The site on this target, a putative pterin-4-alpha-carbinolamine dehydratase from the Terrabacteria group, posed a mixed chemical problem. A strand of alternating charged and oily residues lay beside a helix that ran from hydrophobic to acidic, and a 65-residue minibinder had to accommodate both.

Target sequence: MAELLNDEEISDALTKLPTWQREGDSITRTAELASFGQAMEAVNRVAELAESVNHHPDIDIRWRNVTFRLSTHSAGGLTAKDVSLAEQIDETIDNL

Starting binder: SAPPASNRVRLPEDAPRFTIRWEPGSVRIRVGDRVFVLTADHPEIEFIDPDGNRYAYEFPWRESQ

Here is the predicted structure of the unmutated complex.
Amino acid sequence: MAELLNDEEISDALTKLPTWQREGDSITRTAELASFGQAMEAVNRVAELAESVNHHPDIDIRWRNVTFRLSTHSAGGLTAKDVSLAEQIDETIDNL
Amino acid sequence: SAPPASNRVRLPEDAPRFTIRWEPGSVRIRVGDRVFVLTADHPEIEFIDPDGNRYAYEFPWRESQ
Repeated sequence: MAELLNDEEISDALTKLPTWQREGDSITRTAELASFGQAMEAVNRVAELAESVNHHPDIDIRWRNVTFRLSTHSAGGLTAKDVSLAEQIDETIDNL
Repeated sequence: SAPPASNRVRLPEDAPRFTIRWEPGSVRIRVGDRVFVLTADHPEIEFIDPDGNRYAYEFPWRESQ
């Protein structure tokens, strides 16, 4: 079971994730892609990533804007899994 | 010809928006008031945007990789 990060650890992690912001017990990123087709490509690749690590974001799609929300529901907040997946999502988006 | 049994959903014209939520053994996709549950047996969904463009996807199922 992943251990919850405290507020200081979350703040430190977010200094290295400037595209993400904290919303309560979650972190979120909204990426605006070049087209709806690219937004769907991003979603598909992130879905493959999430399955590979067995940790999944909530995803909200509004045209070219894709919002990823990460939290570890079983722990009741944020864990290292959330930070790690955020980093991998950033890499996925950068490699579109 | 008749399409196979598959999930097909038209995105809302005024605010094309949908959500994806993972659950044990399934993926729940919500478009407005409609909910589509994707599983290993039914892993595909097709979105139709307001211009009529079609986007067909198969969400990955780890056991088949």

Every structure and binding outcome here was computed, and nothing was measured. Each substitution was made in the working design, the best binder so far, and judged against it.

## Design 1: Y55S

The way I see it, Y55S was a large predicted loss for binding. The tyrosine, on a binder strand, had rested against target F36, whereas serine made no lasting contact. It was probably too small and polar to cover that ring.

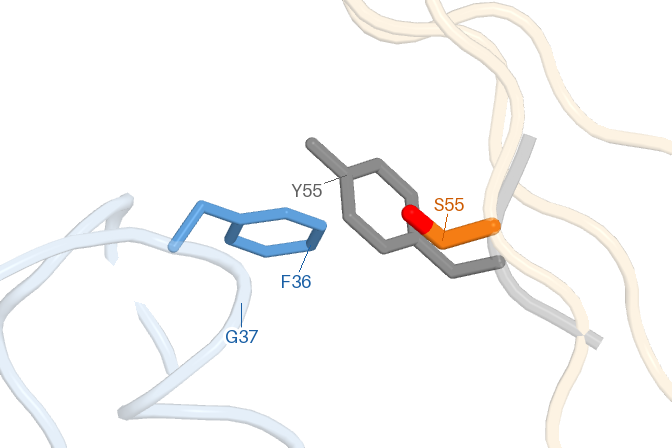
Y55S near target F36 and G37, with the old side chain gray, the new one orange and target residues blue. Here and below, any dashes link polar atoms that lie close in one sampled model; the text follows the consensus of the predictions, so the two can differ.

## Design 2: P60K

Modeling suggested that the binder retained its affinity with P60K. This loop proline had leaned on E48 and E51 of the target helix, while lysine formed a salt bridge with E48. The charge pair may have offset the lost packing. Proline stayed.

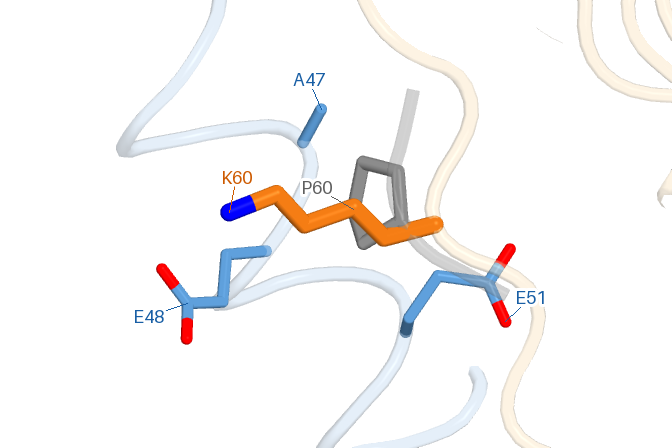
P60K beside target A47, E48 and E51.

## Design 3: F47Y

Predicted engagement of the target persisted essentially unchanged with F47Y. Either ring reached from its binder strand to target M40, and the added hydroxyl found no partner. Contacts shifted around target D60, R62 and W63 to no net benefit, so phenylalanine remained.

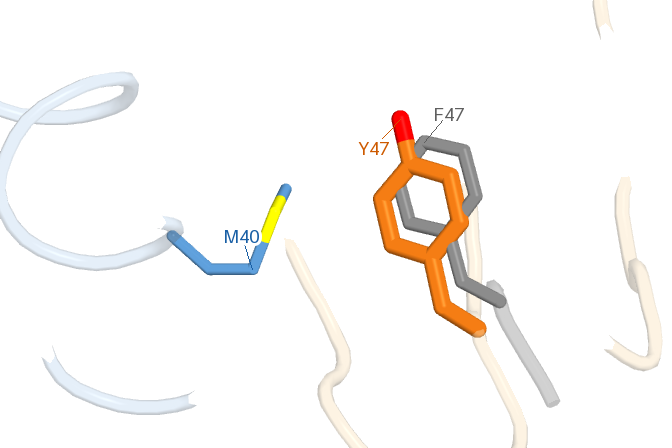
F47Y next to target M40.

## Design 4: R62Y

For the binder substitution R62Y, the computed verdict was neutral. The loop arginine had only grazed target E51 and S52, and tyrosine held no consistent contact, so there was apparently little to lose. The substitution was set aside.

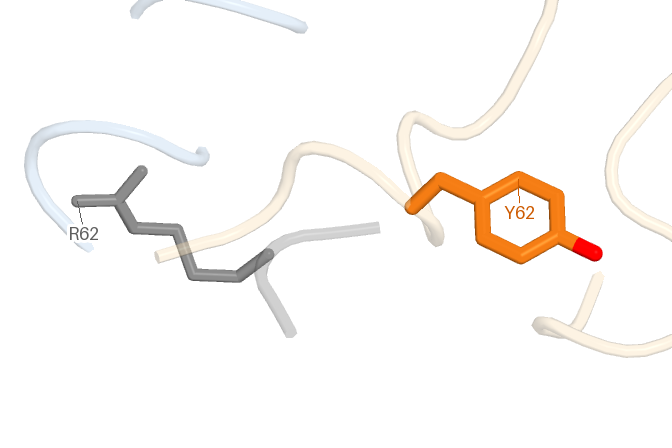
R62Y, with the old binder laid onto the new pose and no target residue near enough to draw.

## Design 5: R21G

I read R21G as a predicted loss for binding. From the binder strand that paired with the target's, arginine had made salt bridges to target D58 and D60 and a hydrogen bond to the I59 backbone. Glycine, lacking a side chain, merely brushed D58, which likely explained the decline.

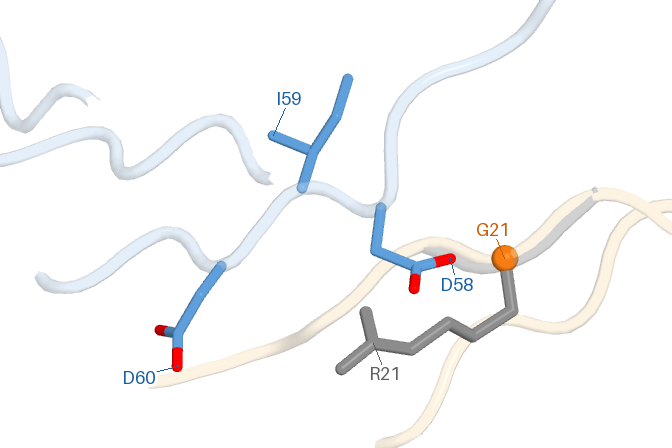
R21G opposite target D58, I59 and D60.

## Design 6: F47M

With F47M, the binder kept about the same modeled affinity. Methionine still lay against target M40, and binder I20 added packing with target I59. Position 47 seemed to accept various large, mostly nonpolar side chains, though the working design kept phenylalanine.

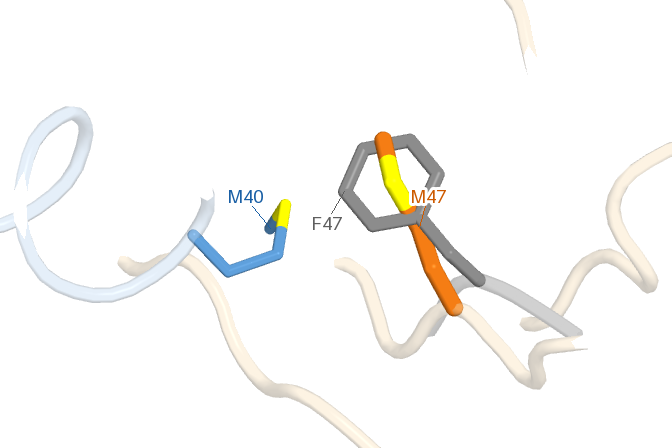
F47M alongside target M40.

## Design 7: R21F

Engagement by the R21F variant waned sharply in the predictions. Phenylalanine still touched target D58, but both salt bridges and the hydrogen bond disappeared. Placing an oily ring beside carboxylates may have cost even more than glycine's empty space.

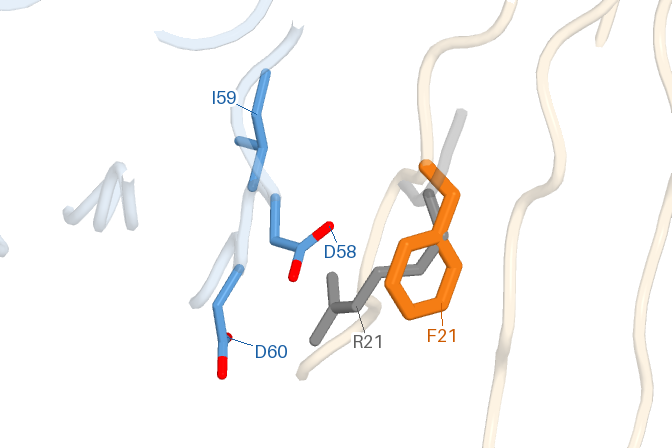
R21F facing target D58, I59 and D60.

## Design 8: P60Y

The modeled verdict on P60Y was destabilizing for binding. Tyrosine gave up proline's fit against target E48 and E51 and scarcely reached E51, while binder P16 lost its backbone hydrogen bond to target W63. Unlike lysine, tyrosine offered no charge that might compensate.

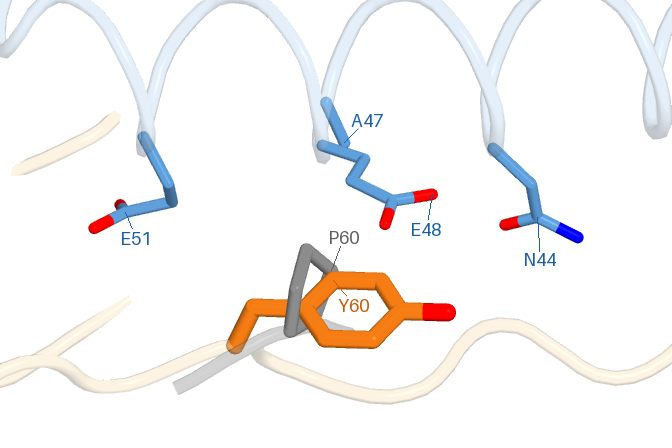
P60Y with target N44, A47, E48 and E51.

## Design 9: P60D

To my eye, P60D was a heavy loss for predicted binding. Aspartate also surrendered the packing and only skimmed target E51. It brought a negative charge toward two target glutamates, so repulsion plausibly made it costlier than tyrosine.

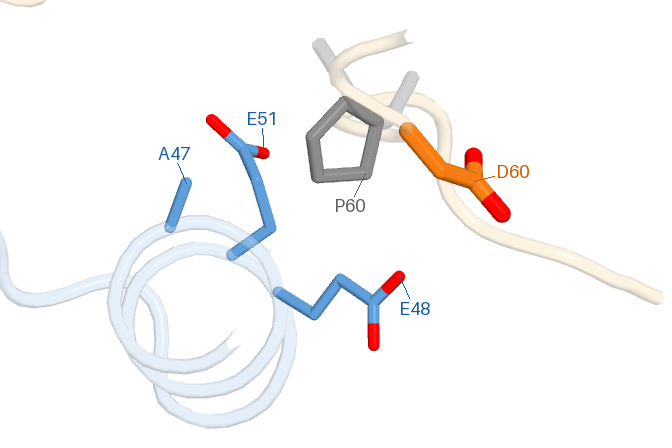
P60D near target A47, E48 and E51.

## Design 10: T19Y

Modeling indicated that T19Y cost the binder affinity. On the pairing strand, tyrosine kept threonine's contact with target D60 and added packing and a hydrogen bond to D58. However, binder R21 lost its salt bridge to D60 and its hydrogen bond to target I59. The new contacts were apparently worth less than the neighbor's old ones.

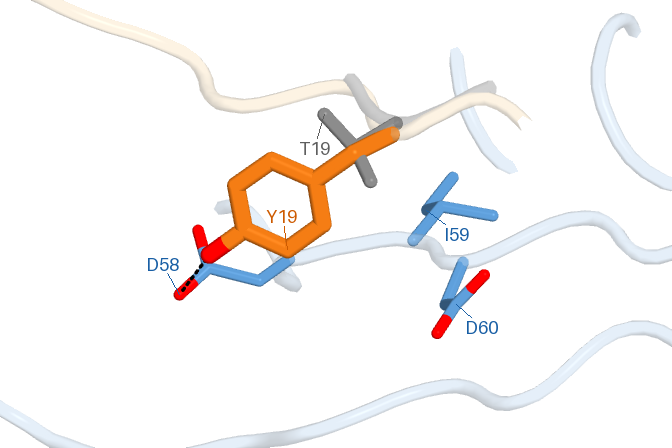
T19Y across from target D58, I59 and D60.

## Design 11: F18I

Predicted engagement intensified with F18I, which became the working design. Isoleucine preserved the packing and backbone hydrogen bond with target I61 but shed phenylalanine's contacts with F36 and M40. Binder I20 gained contact with target I59, and binder L11 and A15 replaced P16 against target W63. A beta-branched residue suits a strand and may have seated this one better.

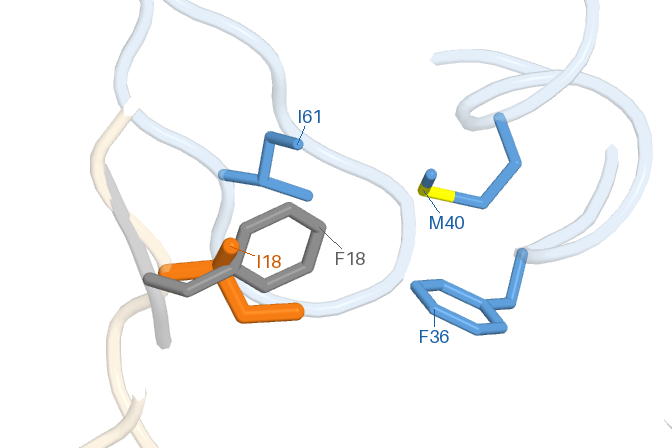
F18I among target F36, M40 and I61.

## Design 12: Y55L

Y55L was computed to destabilize binding, and was dropped. Tyrosine had covered target F36 and G37, while leucine met F36 and M40. Together with the serine result, this suggested that a hydrophobic side chain helped here and a broad ring fitted better still.

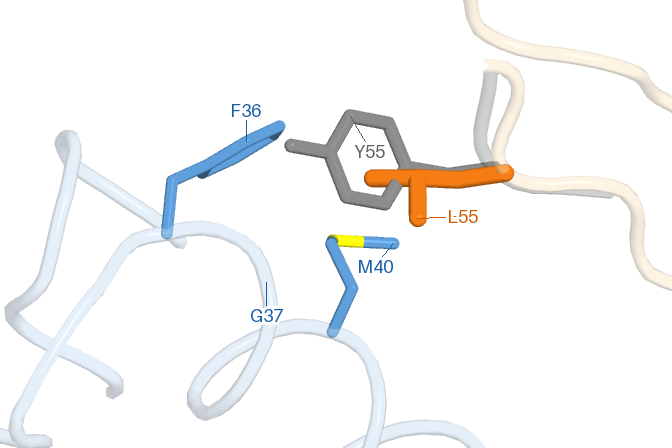
Y55L beside target F36, G37 and M40.

## Design 13: A15V

As I see it, A15V was a non-event for predicted binding. Both residues sat against target W63 from a binder loop, although binder D49 lost its contact with that tryptophan. Extra bulk seemed to buy nothing, and alanine stayed.

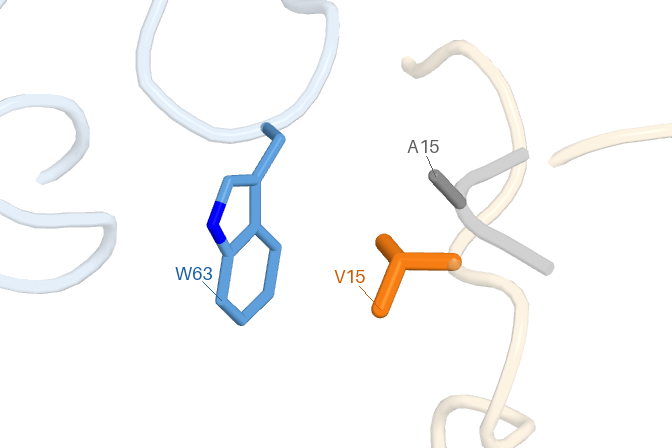
A15V next to target W63.

## Design 14: W61F

Upon W61F, the binder gained modeled affinity, and the substitution was carried forward. The loop tryptophan had no stable target contact, and phenylalanine hardly touched target E51. Elsewhere, binder R17 stopped packing against target R62. These contacts did not explain the gain.

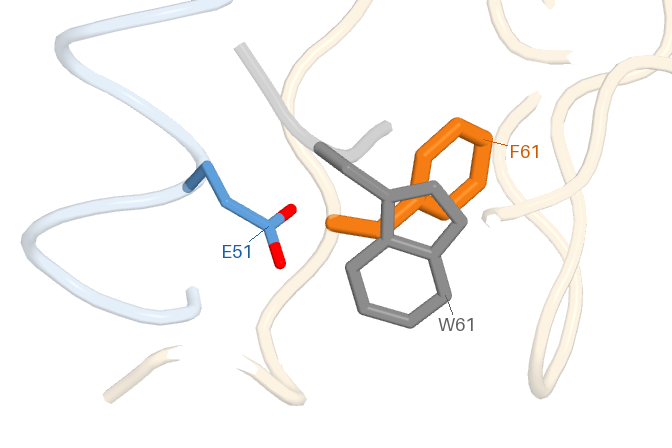
W61F near target E51.

## Design 15: E13D

Computed engagement held steady with E13D. Both acidic residues made only glancing contact with target W63 from a binder loop, so shortening the side chain presumably mattered little. Glutamate was retained.

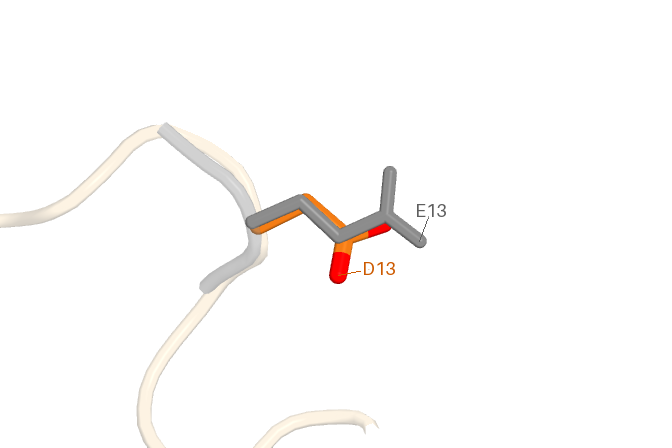
E13D, with no target residue close enough to draw.

## Design 16: Y57L

The predicted verdict on Y57L was stabilizing for binding, and it joined the working design. Tyrosine had lain against target M40 and N44; leucine settled on M40 and V43. The backbones of binder A56 and E58 gained hydrogen bonds to target N44, and binder Y55 reached M40, though binder I18 lost a contact it had by then with target F36. The smaller side chain probably let its strand approach the helix.

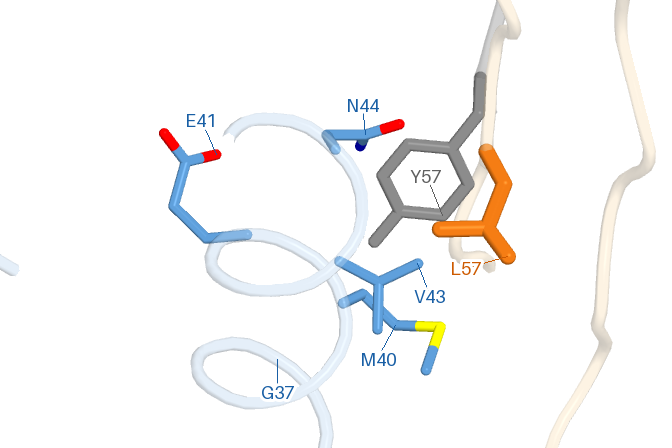
Y57L with target G37, M40, E41, V43 and N44.

## What this target wants

The best design combined F18I, W61F and Y57L. It was predicted to bind far better than the start, with a confidently modeled interface.

Final binder: SAPPASNRVRLPEDAPRITIRWEPGSVRIRVGDRVFVLTADHPEIEFIDPDGNRYALEFPFRESQ

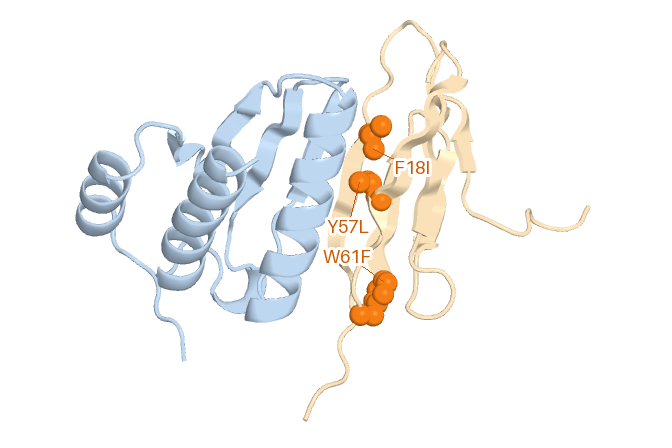
The final complex, with the target pale blue, the binder pale orange and side chains that differ from the start as orange spheres.

Along the target strand, the predictions favored backbone pairing from binder I18 and I20 to target I61 and I59, with isoleucine preferred over phenylalanine at 18. They favored arginine at binder 21 to meet target D58 and D60, with the smaller threonine rather than tyrosine at 19. Binder W22, never varied, spanned target A47, H56, P57 and I59.

Along the target helix, they favored an aromatic ring at binder 55 over target F36, a largely nonpolar residue at 47 against M40, and leucine at 57, where the flanking backbone could bond to N44. Proline or lysine suited binder 60 beside the target's glutamates, and phenylalanine outperformed tryptophan at 61 for unclear reasons.

The choices most worth avoiding, by these predictions, were a small polar residue at binder 55, an oily ring in place of the arginine at 21, and a negative charge at 60.